Antibody variants against a mycobacterial DUF732 protein

The target was the DUF732 domain-containing protein from Mycobacteriaceae: MMVKKTWTAVLIASAAALTFATPAHADPDSDFARELHTYGIYGQKDFNAWIGKIACKRLDRGVDVTAQDSAKFVSDQLLRGSSTEQAYQFLGAAMNYYCPDKRVLLTQ

The starting antibody Fv, with its heavy (HC) and light (LC) chains each numbered sequentially, was: VH: QVQLVQSGAEVKKPGASVKVSCKASGYTFTLYYIHWVRQAPGQGLEWMGYINPDSGSTKYNEKFKGKATMTSDTSASTAYMELSSLRSDDTAVYYCARSLLFLNYFDYWGQGTTVTVSS VL: DIVMTQSPSTLSASVGDRVTITCKASQSVYSGLAWYQQKPGKAPKLLISDANTLQSGVPSRFSGSGSGTEFTLTISSLQPDDFATYFCQQHLFGLMTFGQGTKLEIK

Co-folded model of the target and the binder:
Amino acid sequence: MMVKKTWTAVLIASAAALTFATPAHADPDSDFARELHTYGIYGQKDFNAWIGKIACKRLDRGVDVTAQDSAKFVSDQLLRGSSTEQAYQFLGAAMNYYCPDKRVLLTQ
Amino acid sequence: QVQLVQSGAEVKKPGASVKVSCKASGYTFTLYYIHWVRQAPGQGLEWMGYINPDSGSTKYNEKFKGKATMTSDTSASTAYMELSSLRSDDTAVYYCARSLLFLNYFDYWGQGTTVTVSS
Amino acid sequence: DIVMTQSPSTLSASVGDRVTITCKASQSVYSGLAWYQQKPGKAPKLLISDANTLQSGVPSRFSGSGSGTEFTLTISSLQPDDFATYFCQQHLFGLMTFGQGTKLEIK
């Protein structure tokens, strides 16, 4: 029985008035989580980042050869009821942050 | 061979509606998002939203929520965008463009549809 | 929201020149950047995706570079066909924003 702790990514609210510089830190795991939220994909930031990195590693090692193979792997990691569209959105986003050289597979 | 062919230019009065069509050919229509992008005269490009023709799901730029309504007819391989309550600042060229479901850049574009709103 | 800022807004150059157009993002977009060419009265044409991936049928004199917040489009030897407006576009975060454009004019 897997208990997913739903970490609501509570972004720290910016202070009013003279705002500080936008987050210039390149934190790919947080940015990945933020993109996933736009697709309705929620869950623990670190777990999703870990899955995205594994998907990239599987492509690099040839465990997954096609985008379809990689999307199937991702789909198995998403919450029940997640769509095939969300699996591909997850994969495309993960490639942006963790293996951009693999994005060409999505056009094949 | 991939083509997106849009409907012809429209001249409308303020307060009217317009529906622009985008007919796709040369590829599997349901595998690609159809996006709409506007370009006001002498201005840059502004993304309006997309439709996933497979599910009918849409995503809108907040600026255009309530202004634009995106639909598709998979049997006709055609996407539509309707603009309501037209104002003179809606005068622009409206492009349809496709992307793969997860790539978010646009490899093929329609020729554009000029919508002119004038009293 | 990610603001894309291009420079220069207008560039005058001669055939054979090497030109560089810069695109800056208000926050890191990693490699998620595309470049488009638009001629008057025509739809934009995709030149480059993922910062540096040249699209099929695009001449090799076009190249892209950069990552994070700063990107460049380079035309190594300008041809008459290259006088156009160029746009960058970030394709990260499931929302798309364009730069304001760079008009490349004949000198």

Every structure and binding outcome here was predicted by computation, and none rests on a measurement.

1. The first variant put histidine in place of LC Leu92, which lay against target Asn96 and Tyr97. The calculation disfavored it, so the starting design remained the incumbent, the best so far. No reliable pose emerged, but a polar ring may have suited the target tyrosine less well than leucine did.

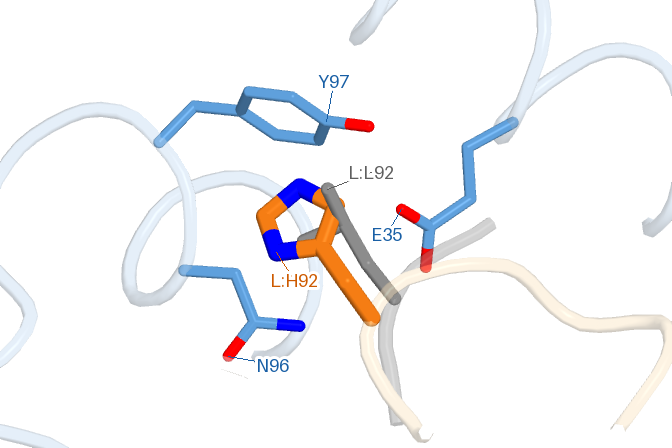
Histidine (orange) in place of LC Leu92 (gray), with target Glu35, Asn96 and Tyr97 (blue). In every panel, a dashed line is a polar contact in that particular model; the discussion ignores those that don't recur across predictions.

2. Arginine went in place of LC Gly94, a CDR-L3 residue that only grazed target Glu35, Thr38 and Tyr39. This variant came out behind in the prediction. The complex was too uncertain to show how the long, charged side chain was accommodated.

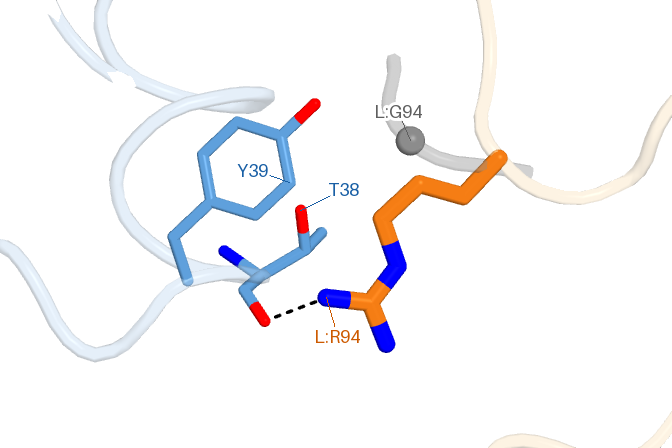
Arginine in place of LC Gly94, with target Thr38 and Tyr39.

3. Valine in place of LC Gly94 brought a small hydrophobic group to the same light contact with target Glu35, Thr38 and Tyr39. It was disfavored by the calculation. No dependable pose resulted, though valine branches close to the backbone and might have restricted a loop shape that glycine allowed.

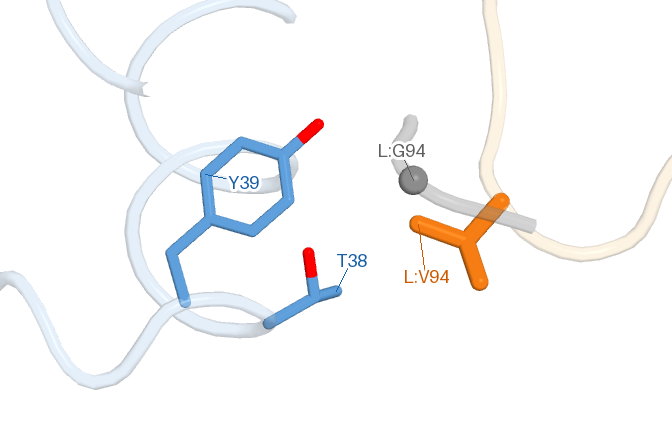
Valine in place of LC Gly94, with target Thr38 and Tyr39.

4. In CDR-L1, LC Tyr30 rested against target Pro28, Asp31 and Tyr97 and hydrogen-bonded to that aspartate. With arginine in place of this tyrosine, the design came out behind in the prediction. Its pose was unresolved. Arginine can pair with aspartate, but that possibility apparently did not make up for losing a well-fitted ring.

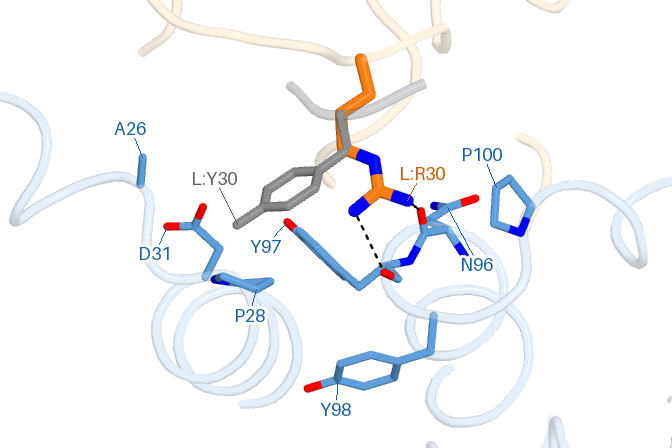
Arginine in place of LC Tyr30, with target Pro28, Asp31 and Tyr97.

5. Tyrosine went in place of HC Leu101, a CDR-H3 residue that leaned on target Glu85. The calculation favored this variant, which became the incumbent. The tyrosine kept that contact and also reached target Tyr88, while LC Asp50 gained packing against target Arg103, and LC Phe93 against target Tyr97. The larger ring probably helped by covering more of the target helix.

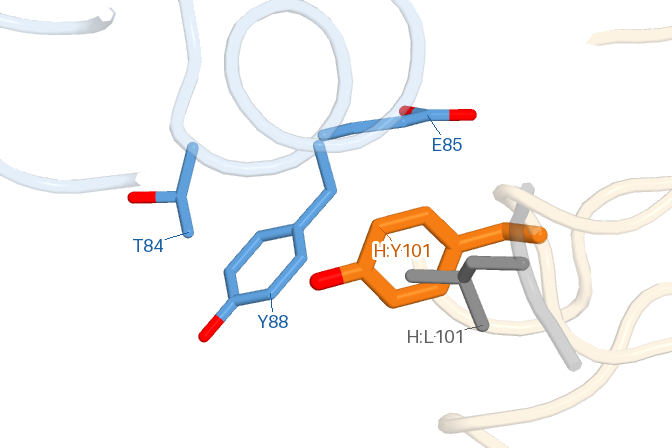
Tyrosine in place of HC Leu101, with target Thr84, Glu85 and Tyr88.

6. The next edit was leucine in place of LC Gly94, which still brushed target Glu35, Thr38 and Tyr39. It came out about level in the prediction and was not kept. The leucine settled against target Thr38, and HC Phe102 reached target Gln89. However, LC Phe93 lost its backbone hydrogen bonds to target Glu35 and Thr38 and its contact with target Tyr97. The gains and losses plausibly cancelled.

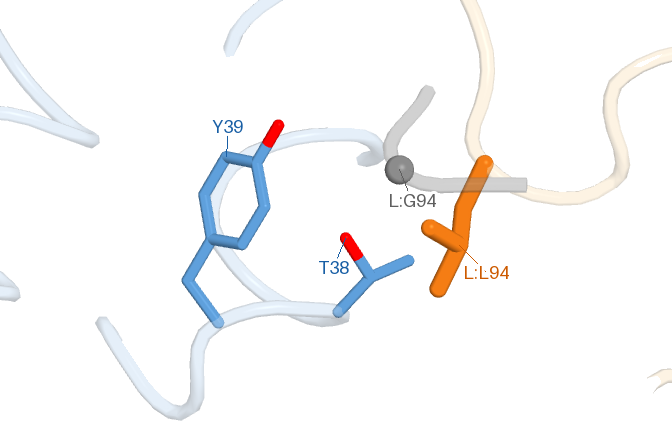
Leucine in place of LC Gly94, with target Thr38 and Tyr39.

7. Lysine in place of LC Gly94 added a positive charge where glycine had skimmed target Glu35, Thr38 and Tyr39. The prediction put it behind the incumbent. Lysine lay against target Thr38, but HC Asn104 lost its hydrogen bond to target Tyr39, and LC Phe93 lost contact with target Tyr97. The added packing seemingly did not repay the disturbance.

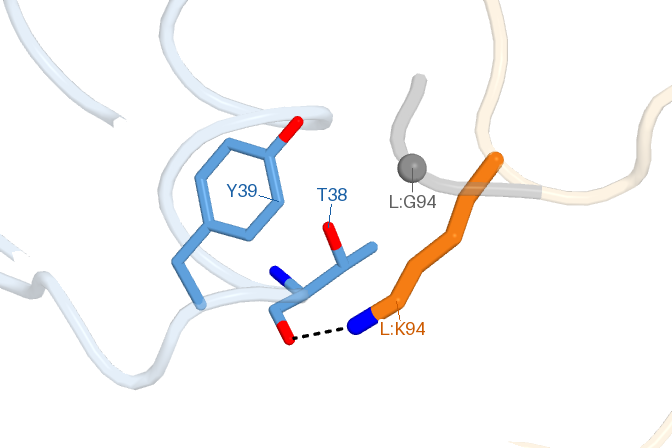
Lysine in place of LC Gly94, with target Thr38 and Tyr39.

8. Serine went in place of HC Phe102, whose ring in CDR-H3 nestled against target Tyr88 and Leu106. The calculation strongly disfavored the edit. The variant could not be placed with confidence, but a small polar side chain would likely have left this hydrophobic patch uncovered.

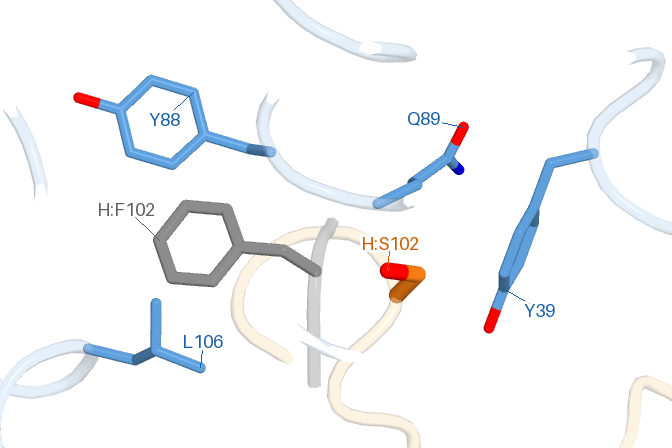
Serine in place of HC Phe102, overlaid on the earlier design's pose, with target Tyr88 and Leu106.

9. Tryptophan in place of LC Tyr30 enlarged the ring that met target Pro28, Asp31 and Tyr97. This variant came out far behind in the prediction, with no trustworthy pose. Tryptophan is bulkier and lacks tyrosine's hydroxyl, so the site probably depended on a particular shape and hydrogen bond as well as aromatic character.

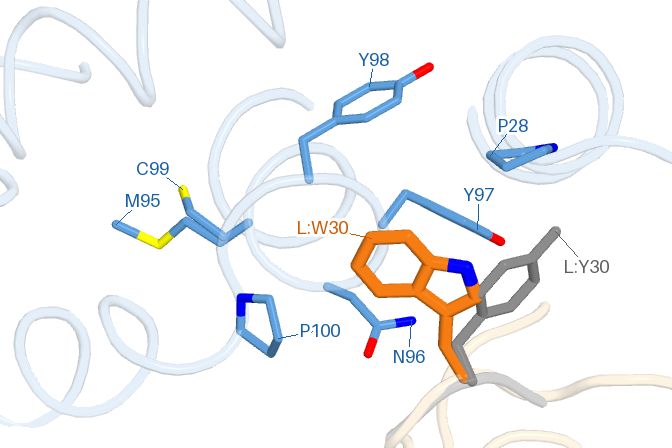
Tryptophan in place of LC Tyr30, overlaid on the earlier design's pose, with target Pro28, Asn96 and Tyr97.

10. Tyrosine went in place of LC Gln27, a CDR-L1 residue that scarcely reached target Arg34. The variant came out ahead in the prediction and became the incumbent. The new tyrosine pressed against target Asp31 and hydrogen-bonded to it. That apparently outweighed losses at LC Phe93, which gave up its packing against target Glu35 and its backbone hydrogen bond to target Thr38.

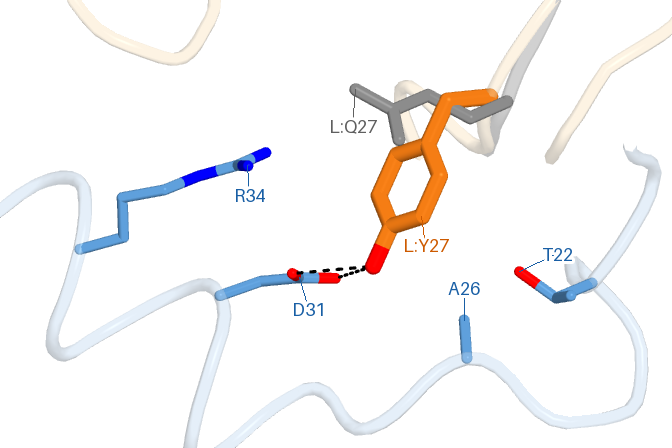
Tyrosine in place of LC Gln27, with the earlier binder overlaid on the variant's pose, beside target Asp31 and Arg34.

11. In CDR-H1, HC Tyr33 hydrogen-bonded to target Glu85 and Gln89 and lay against the glutamate. Valine in place of this tyrosine was disfavored by the calculation. Valine made no lasting target contact, and HC Tyr101 lost a contact with target Gln89. Gains elsewhere, including a hydrogen bond from HC Ser55 to target Glu85, did not compensate. The position likely needed tyrosine's reach and hydroxyl.

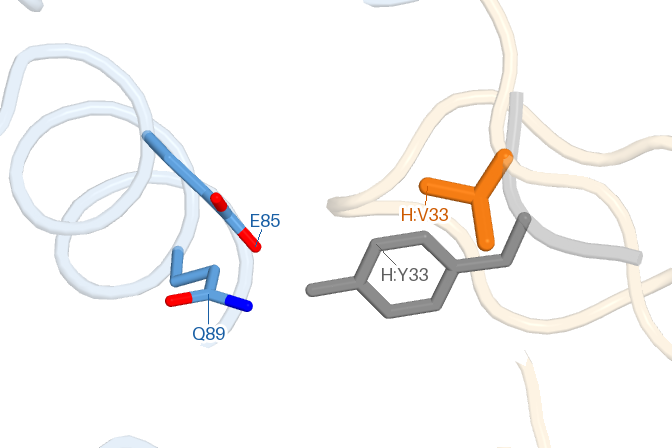
Valine in place of HC Tyr33, with target Glu85 and Gln89.

12. Arginine in place of LC Tyr30 was tried on the current incumbent, again removing the ring that touched target Pro28, Asp31 and Tyr97. The calculation strongly disfavored it. No reliable structure showed why, but LC Tyr27, despite also engaging target Asp31, appeared unable to stand in for its neighbor.

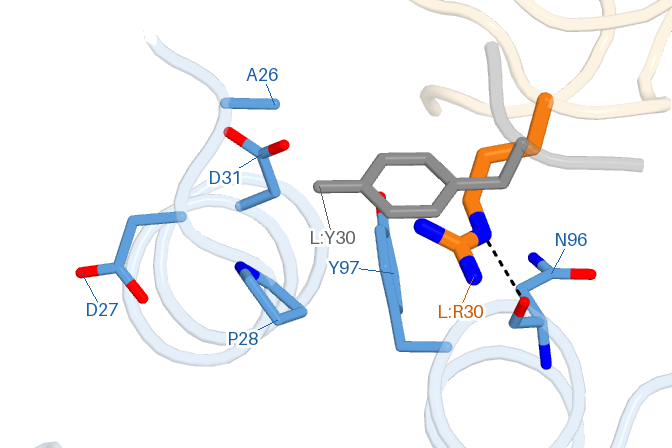
Arginine in place of LC Tyr30, with target Asp27, Pro28, Asp31 and Tyr97.

13. Arginine was also revisited in place of LC Gly94, which now grazed only target Thr38. The variant came out behind in the prediction. Arginine hydrogen-bonded to the backbone of target Thr38 and lay against that residue and target Tyr39. These added contacts did not explain the outcome, though partly burying a charge may have carried a cost.

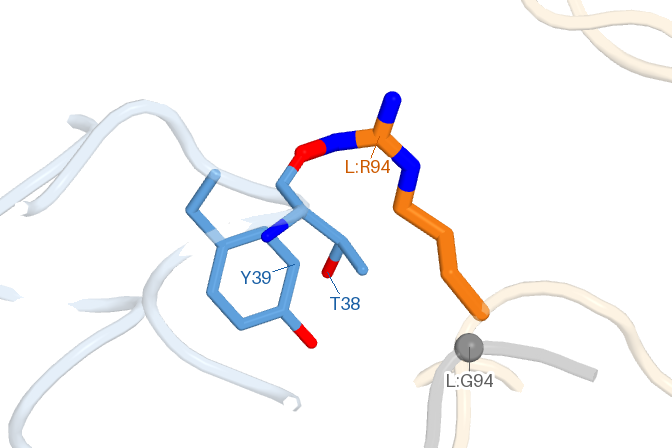
Arginine in place of LC Gly94, beside target Thr38 and Tyr39.

14. Leucine went in place of LC Gly32, a CDR-L1 residue in faint contact with target Asn96. The calculation disfavored this edit. Leucine packed against that asparagine, and HC Asn52, HC Ser55 and HC Ser57 gained contacts with target Glu85. Meanwhile HC Tyr101, HC Asn104 and LC Asp50 lost contacts with target Gln89, Tyr39 and Arg103, respectively. Such scattered changes suggested that the extra bulk had shifted the antibody's seating.

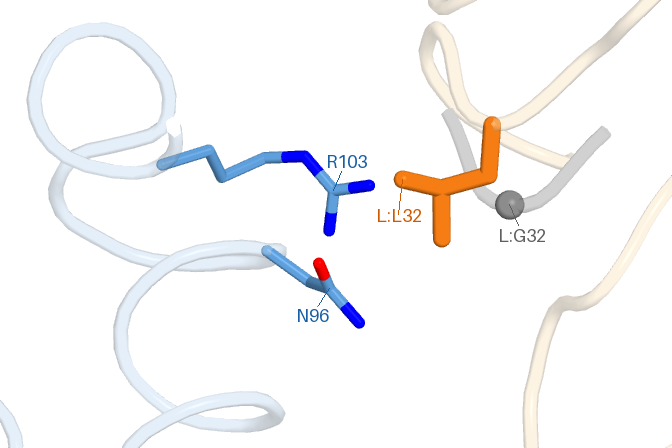
Leucine in place of LC Gly32, with target Asn96 and Arg103.

15. Glutamine went in place of HC Tyr105, a CDR-H3 residue that brushed target Arg103 and Thr107. Favored by the calculation, this variant became the incumbent. Glutamine itself only skimmed target Arg103. Elsewhere, LC Ser31 gained a backbone hydrogen bond to target Asn96, and LC Phe93 regained packing against target Glu35. HC Tyr101, HC Asn104 and LC Leu92 lost contacts with target Gln89, Tyr39 and Asn96, respectively. The contacts gave no clear explanation, but removing a peripheral ring may have let CDR-L1 settle closer.

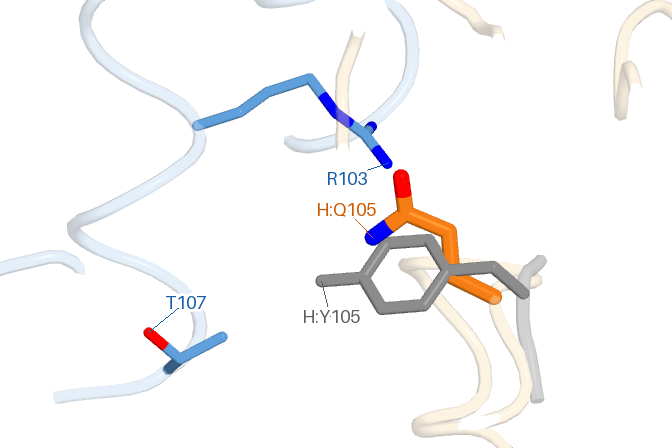
Glutamine in place of HC Tyr105, with target Arg103 and Thr107.

16. Asparagine went in place of LC Gly32, whose backbone now hydrogen-bonded to target Asn96. The prediction put this variant far behind. The new residue touched and hydrogen-bonded to target Asn96, but LC Ser31 lost both its backbone bond to that residue and its packing against target Pro100. As with leucine here, a side chain probably obstructed the close fit that glycine permitted.

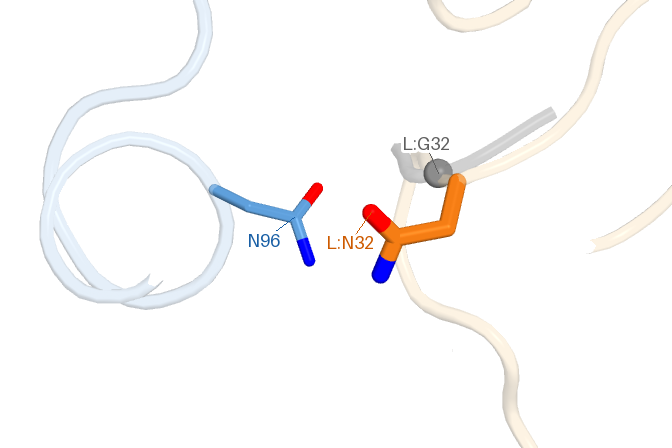
Asparagine in place of LC Gly32, with target Asn96.

17. Lysine was tried again in place of LC Gly94, which in this incumbent lightly touched target Glu35 and Thr38. It was strongly disfavored by the calculation. The pose was too uncertain to interpret, although the result agreed with the other positively charged variants at this position.

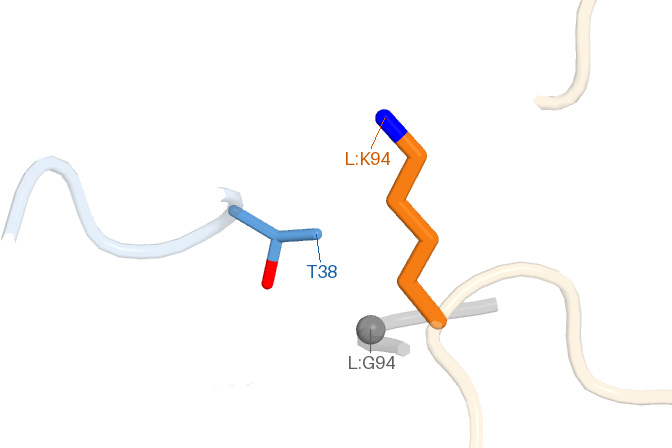
Lysine in place of LC Gly94, with target Thr38.

The best design overall was variant 15, carrying tyrosine in place of HC Leu101, tyrosine in place of LC Gln27 and glutamine in place of HC Tyr105. It came out far ahead of the start in the prediction, with a confidently modelled interface. Its sequence was: VH: QVQLVQSGAEVKKPGASVKVSCKASGYTFTLYYIHWVRQAPGQGLEWMGYINPDSGSTKYNEKFKGKATMTSDTSASTAYMELSSLRSDDTAVYYCARSLYFLNQFDYWGQGTTVTVSS VL: DIVMTQSPSTLSASVGDRVTITCKASYSVYSGLAWYQQKPGKAPKLLISDANTLQSGVPSRFSGSGSGTEFTLTISSLQPDDFATYFCQQHLFGLMTFGQGTKLEIK

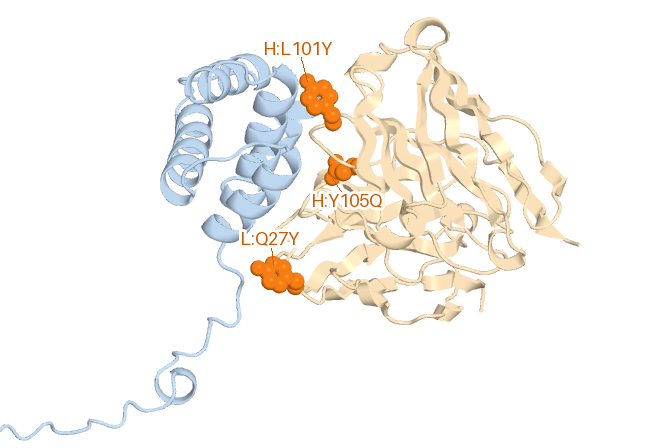
The final complex, with the target pale blue, the binder pale orange and the side chains that differ from the start as orange spheres.

Against this target, the predictions favored aromatic side chains laid over a mostly helical surface, with tyrosine where an acidic residue offered a hydrogen bond. HC Tyr33, HC Tyr101 and HC Phe102 together covered target Glu85, Tyr88, Gln89 and Leu106. LC Tyr27 and LC Tyr30 converged on target Asp31, while LC Tyr30 and the hydrophobic LC Leu92 met target Tyr97. Other modelled contacts were never tested by an edit, including HC Asn52 with target Glu85, HC Leu103 with target Arg103 and Leu106, LC Phe93 with target Asp31, Arg34 and Glu35, and the salt bridge from LC Asp50 to target Arg103.

Elsewhere, the predictions favored less bulk: glycine at LC position 32 and glutamine over tyrosine at HC position 105. Nothing tried surpassed LC Gly94, where leucine was tolerated but valine, lysine and arginine were disfavored. They also argued against shrinking HC Tyr33 or HC Phe102, replacing LC Tyr30 with arginine or tryptophan, and putting histidine in place of LC Leu92.